Fitting a nanobody to a basic site on an HTH HARE-type domain

A surface rich in arginine and lysine poses an awkward problem for a binder. These side chains are flexible and well hydrated, so covering them costs energy unless new polar partners replace the water, while the aliphatic residues among them call for nonpolar company. The target here, a bacterial HTH HARE-type domain-containing protein, presented such a mixture across helix, strand and loop.

Target sequence: MSEEISRDVILDVLEAMLSSGLRAVREAKRAAGTAPLRRRSPRKKSNIKLVEDILKAANQPLHVNDIIARAETDYGVQLRRESIVSALTKKVLERKVFRRTGRNEFALLEAEEK

Starting nanobody: QVQLQESGGGLVQAGGSLRLSCAASGTIASWTLDGWYRQAPGKQREWVAGIADDGTTPYADFVKGRFTISRDNAKNTVFLQMNSLKPEDTAVYYCNRYEYYDGELRDPWGKGTQVTVSS

Modelled complex:
């Protein structure tokens, strides 16, 4: 990490997501489907950031099917395969965040700083 | 090992078109991810477009439909059709192949071809 952007904030968000706030967020997302909404820059985590977190937790390469399964199981997020493969591939080509380790298999970029 | 050679660069007026080619020779991997990149003087190399072995073709946001990447498997060649060129497209353009060969990641680069767009 480039600096201490407040690990306390990150830990607080993680705790809320896993223990107390996740159900409420899921219900809010479902309820939003019944009302027209268009928010400029919602505060939701991007799908790329979610995949980054999944790969950090796995600490190993994952096939995109496993990434999608873990997004559903651990975070309650449904990722569309074609969209996420395209987004991940773009990041790999940009040489940012991810590397491709096989057909539809991705890992985090290795930290050569260590 | 695969070797890459770019061609098709040159001088063109703004609004013009160029077609870049990247010919690959040597050992061909079973799966690949090819890309075009560019580097202007004093700037970092930046990604332009890509083409995966499954046909997926992502583009950088600044392309905005002006460039098209394609591949001719029979000639083992990747193309970048560049239309509506702007002076800010002036750079050396490189191709790259992201591949595994013999269990190791290999991502060779071409030598680059100069594209100059005059206003």
């Amino acid at each position: 990490m480039s600096e201490e952007i407040s690990r306390d904030v990150i830990l607080d968000v993680l705790e809320a997501m896993l223990s107390s706030g996740l159900r409420a967020v899921r219900e809010a997302k479902r309820a939003a489907g019944t009302a027209p909404l268009r928010r400029r820059s919602p505060r939701k985590k991007s799908n790329i950031k979610l995949v980054e977190d999944i790969l950090k937790a796995a600490n190993q390469p994952l096939h995109v099917n496993d990434i999608i399964a873990r997004a559903e199981t651990d975070y309650g997020v449904q990722l569309r395969r074609e969209s996420i493969v395209s987004a991940l591939t773009k990041k790999v080509l940009e040489r940012k965040v991810f590397r491709r380790t096989g057909r539809n298999e991705f890992a985090l970029l290795e930290a050569e700083e260590k | 090992q695969v070797q890459l050679q770019e061609s098709g660069g040159g001088l063109v007026q703004a609004g013009g078109s160029l077609r870049l080619s990247c010919a690959a020779s040597g050992t061909i991997a079973s799966w690949t991810l090819d890309g075009w990149y560019r580097q202007a003087p004093g700037k970092q190399r930046e990604w332009v477009a890509g083409i995966a072995d499954d046909g997926t073709t992502p583009y950088a946001d600044f392309v905005k439909g002006r460039f098209t990447i394609s591949r001719d498997n029979a000639k083992n060649t990747v193309f970048l059709q560049m239309n509506s060129l702007k002076p800010e497209d002036t750079a050396v353009y490189y191709c790259n192949r992201y591949e595994y060969y013999d269990g190791e990641l290999r991502d060779p680069w071409g030598k680059g071809t100069q594209v100059t767009v005059s206003s």

Every structure described here, and every gain, loss or lack of effect, was computed rather than measured. Numbering runs sequentially along each chain and follows no antibody scheme.

At the start, the binder's L33, W47 and P58 lay against the target helix around L93, while its Y98 reached from target V92 to the backbone of R100. Binder D53, D61 and D107 formed salt bridges. Each variant was made from the template, meaning the best design up to that point.

The edit G50M, in CDR2, was expected to hurt badly. The glycine had only grazed target L93, and with methionine the binder could not be placed reliably. There was probably no room for a long side chain so close to the helix.

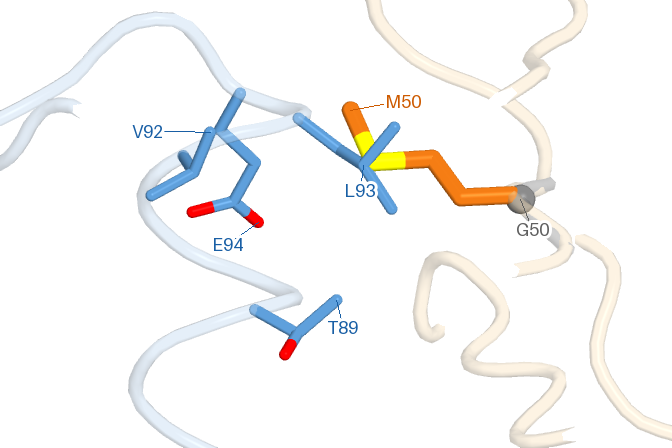
G50M laid onto the earlier pose, with the old residue gray, the new one orange and target T89, V92, L93 and E94 blue. These views use one predicted model apiece and draw its polar contacts as dashes; some don't hold up in repeat predictions, and the text doesn't count them.

Y59R, also in CDR2, was expected to make little difference. Tyrosine and arginine alike only brushed target K90, suggesting a peripheral position. The starting design remained the template.

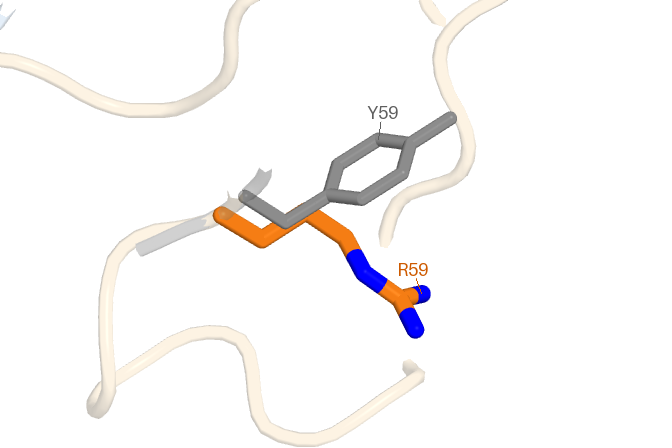
Y59R, with no target residue near enough to draw.

With T56I, the change was expected to help. Threonine had scarcely reached target S86, whereas isoleucine rested against both V85 and S86 on the helix. It kept the branched shape while adding nonpolar surface, which plausibly suited the valine. This variant became the template.

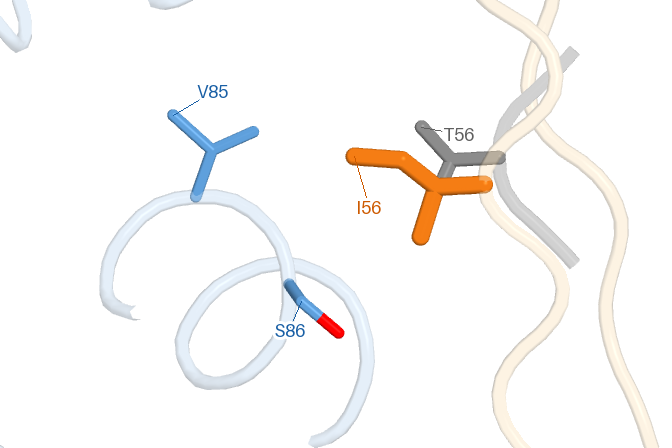
T56I beside target V85 and S86.

The pair P58I/N96E was expected to hurt severely. Binder P58 had sat against target K90 and L93, and N96 in CDR3 had hydrogen-bonded to target R95. Glutamate might seem a natural partner for arginine, but no dependable complex emerged, and neither edit could be blamed separately.

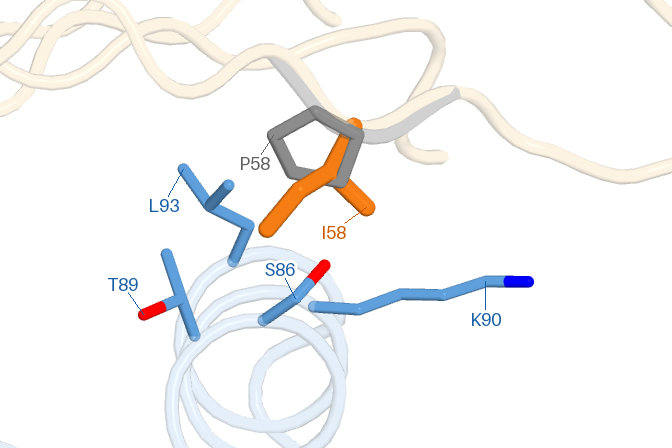
P58I laid onto the earlier pose, with target S86, T89, K90 and L93.

In CDR3, Y98W/Y100H was expected to hurt. Binder Y98 had lain against target V92, R95 and R100 and hydrogen-bonded to the R100 backbone, while binder Y100 had bonded to target R99 and covered T101. Both replacements made only glancing contact, so aromatic character alone seemed insufficient.

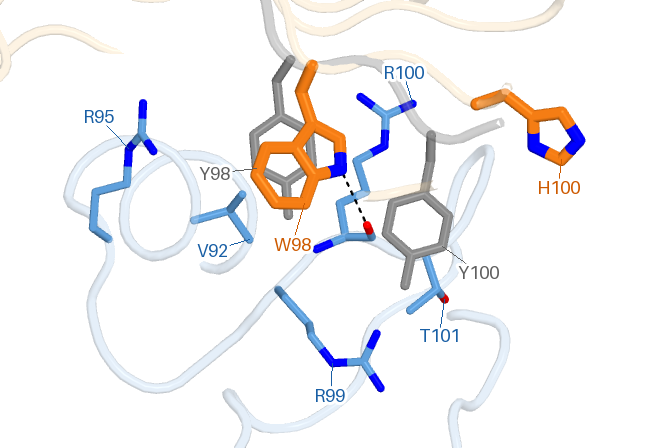
Y98W/Y100H with target V92, R95, R99, R100 and T101.

Y98W alone was also expected to hurt. Tryptophan stayed against target V92 and R95 but lost the backbone hydrogen bond to R100, and binder Y100 let go of target R99. The larger ring probably could not reproduce the way tyrosine met the strand.

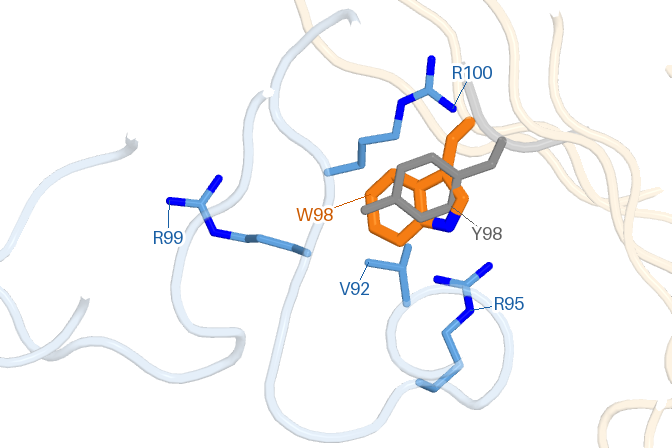
Y98W with target V92, R95, R99 and R100.

Back in CDR2, P58A was expected to hurt. Where the proline ring had pressed on target K90 and L93, alanine only skimmed S86, T89 and K90, and the bond from binder Y100 to target R99 disappeared. Looser packing on the helix was a likely cause.

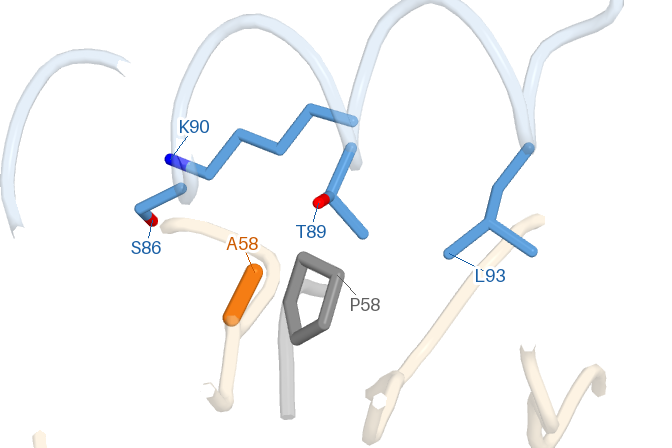
P58A with target S86, T89, K90 and L93.

The CDR1 edit T32A was expected to be roughly neutral. A faint contact with target R100 vanished, as did the packing of binder W31 on that arginine, at no evident cost. The template still carried only T56I.

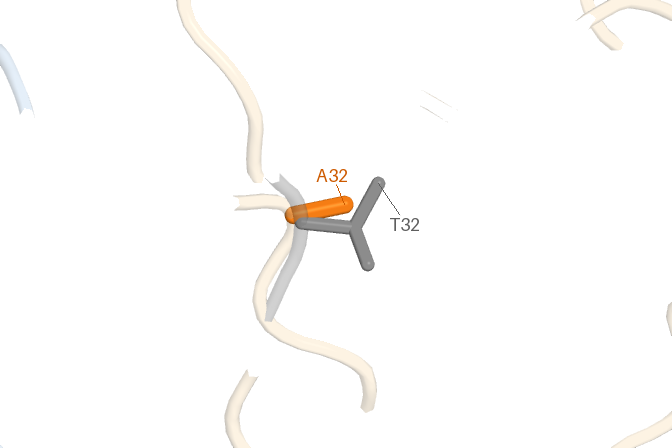
T32A, with the old binder laid onto the new pose and no target residue in drawing range.

L33A/Y100S was expected to hurt greatly. Binder L33 had covered target T89 and L93, and binder Y100 had engaged target R99 and T101. With both shortened, no convincing binding arrangement remained. Removing bulk from helix and strand contacts together may have been too much, though each edit's share was unknown.

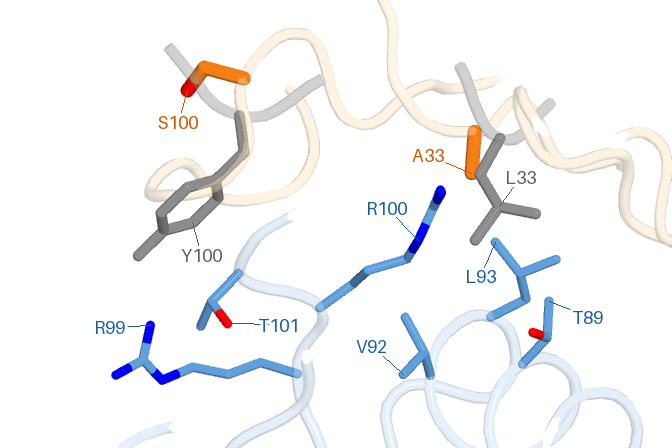
L33A/Y100S with target T89, V92, L93, R99, R100 and T101.

The combination A52D/P58A was expected to help. Binder D52 only grazed target V85, R100 and N104, much as alanine had grazed R100, but A58 now settled against target S86, T89 and K90. Binder D54 gained a salt bridge to target R103 and a hydrogen bond to N104, and binder Y37 bonded to target R95. Since P58A alone had been unfavorable, A52D made the difference in this pairing, perhaps by shifting CDR2 toward the basic loop. Both edits entered the template.

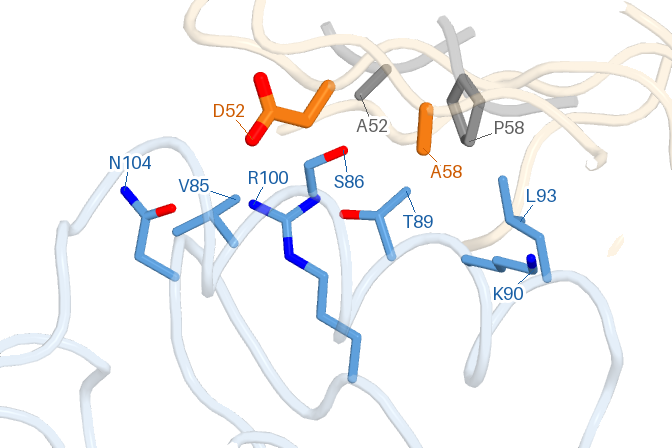
A52D/P58A among target V85, S86, T89, K90, L93, R100 and N104.

A58F/Y98Q was expected to leave things about level. Phenylalanine lay against target S86 and T89 and reached L93 in place of K90. Glutamine gave up tyrosine's packing and backbone bond, and binder D53 lost its salt bridge to target R100. A gain on the helix may have offset these losses, but the edits were not separated. The template stayed as it was.

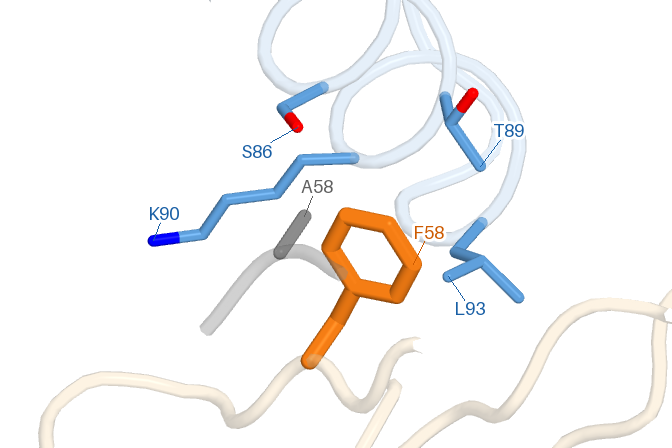
A58F with target S86, T89, K90 and L93.

Y100F was expected to hurt badly. Without its hydroxyl, the ring stayed on target T101 but left R100. Binder Y37 lost its hydrogen bond to target R95, while binder W31 picked up target T101. These modest shifts did not readily explain so large a penalty.

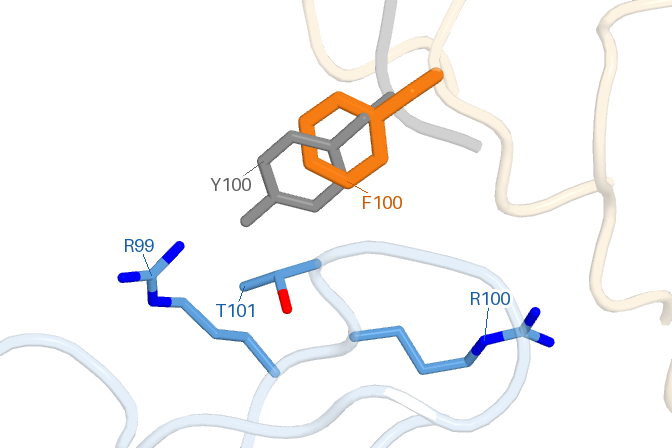
Y100F with target R99, R100 and T101.

Together, S30R/Y98T was expected to hurt substantially. Neither serine nor arginine at binder position 30 held a steady contact. Threonine merely brushed target R95, where tyrosine had spanned V92, L93, R95 and R100. Binder Y100 took over the bond to the target R100 backbone, but W31 slipped off target R100 and G102. The missing ring was a plausible cause, although this pair did not isolate it.

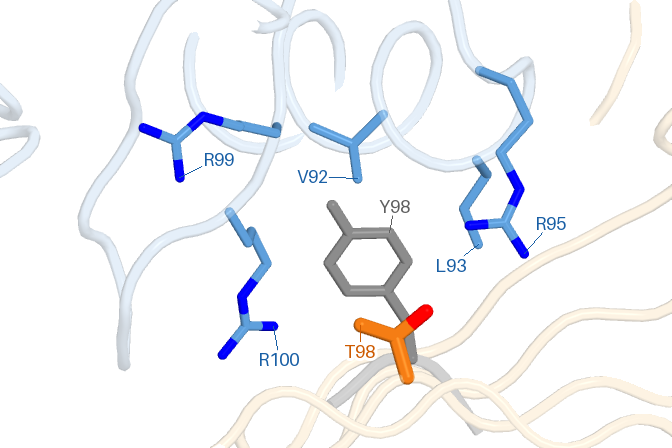
Y98T with target V92, L93, R95, R99 and R100.

A58D was expected to hurt severely. Alanine had fitted against target S86, T89 and K90, and with aspartate the complex could not be modelled with confidence. Despite the nearby lysine, stripping water from a carboxylate against this helix was probably too costly.

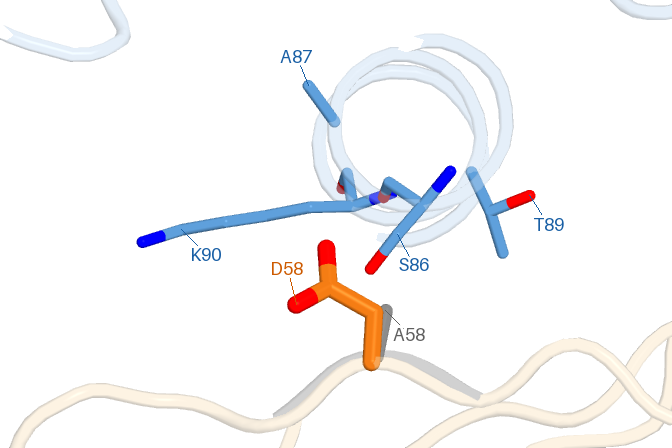
A58D laid onto the earlier pose, with target S86, A87, T89 and K90.

The edit Y98E was likewise expected to hurt a great deal. Of tyrosine's broad footprint, glutamate kept only a light touch on target V92. Binder Y37 also lost target R95, and A58 lifted off target S86 and T89. Negative charge near the arginines apparently could not replace the ring and its hydrogen bond.

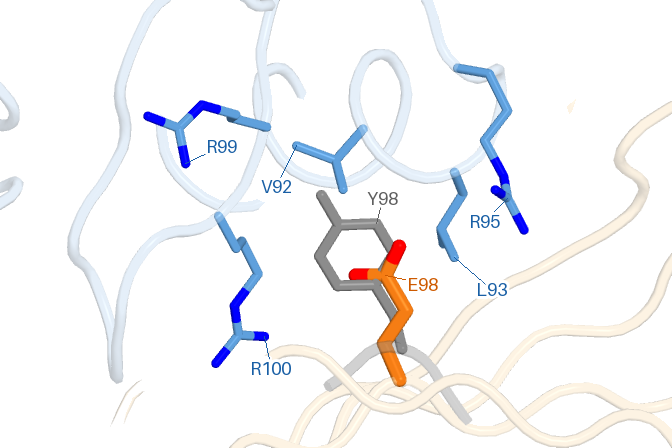
Y98E with target V92, L93, R95, R99 and R100.

D53E/Y100F was expected to help. The longer acid kept the salt bridge to target R100 and the packing on R103, gave up the R103 salt bridge, and reached the backbone of N104. Binder F100 hardly met the target, but D54 gained a salt bridge to target R81, and binder L105 settled on target R95. Because Y100F alone had been strongly unfavorable, the gain pointed to D53E, whose extra reach may have reseated the binder so that it relied less on position 100. Both edits joined the template.

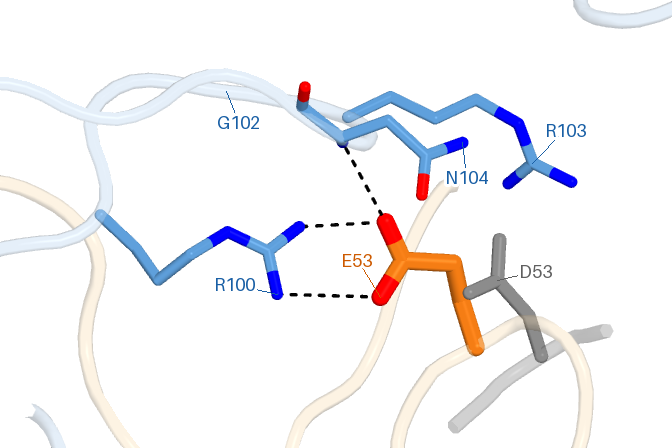
D53E with target R100, G102, R103 and N104.

S30W/I56V was expected to hurt greatly. The backbone of binder S30 had hydrogen-bonded to target R103, and I56 had rested on target E82, V85 and S86. Neither replacement held a lasting contact, and the binder's acids lost their links to target R81 and N104. This fitted the earlier value of isoleucine, though tryptophan could have contributed too. Neither edit was kept.

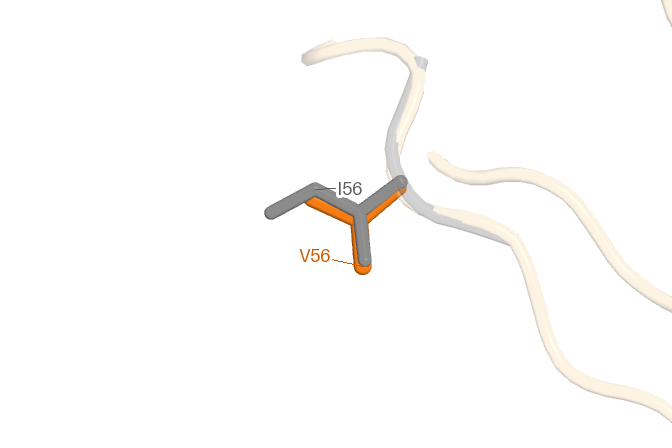
I56V, with the old binder laid onto the new pose and no target residue close enough to show.

The best design overall thus carried A52D/D53E/T56I/P58A/Y100F. It was predicted to be far better than the starting nanobody, with a confidently modelled interface.

Final sequence: QVQLQESGGGLVQAGGSLRLSCAASGTIASWTLDGWYRQAPGKQREWVAGIDEDGITAYADFVKGRFTISRDNAKNTVFLQMNSLKPEDTAVYYCNRYEFYDGELRDPWGKGTQVTVSS

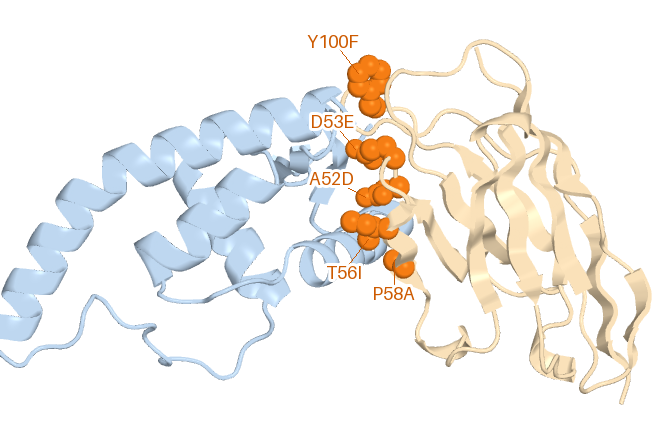
The whole final complex, with the target pale blue, the binder pale orange and side chains that differ from the start as orange spheres.

Taken together, the predictions favored nonpolar side chains along the target helix and acids facing the arginines beside it. Binder I56 covered target V85 and S86, L33 and W47 met target L93, and Y98 linked helix to strand with its ring and hydroxyl. Binder E53 and D54, with D52 alongside, engaged target R81, R100 and N104, while Y37 and N96 hydrogen-bonded to target R95 and D61 paired with target K90. Binder W31 lay across target R100, G102 and R103.

On the binder, the predictions argued against bulk at position 50, an acid at 58, and replacing Y98, which was tolerated only as glutamine alongside A58F. They favored A58 and F100 only with their accompanying acidic edits, since each was unfavorable alone. Even on this basic target, they favored negative charge in the CDR2 stretch from 52 to 54 and disfavored it where it displaced close packing on the helix.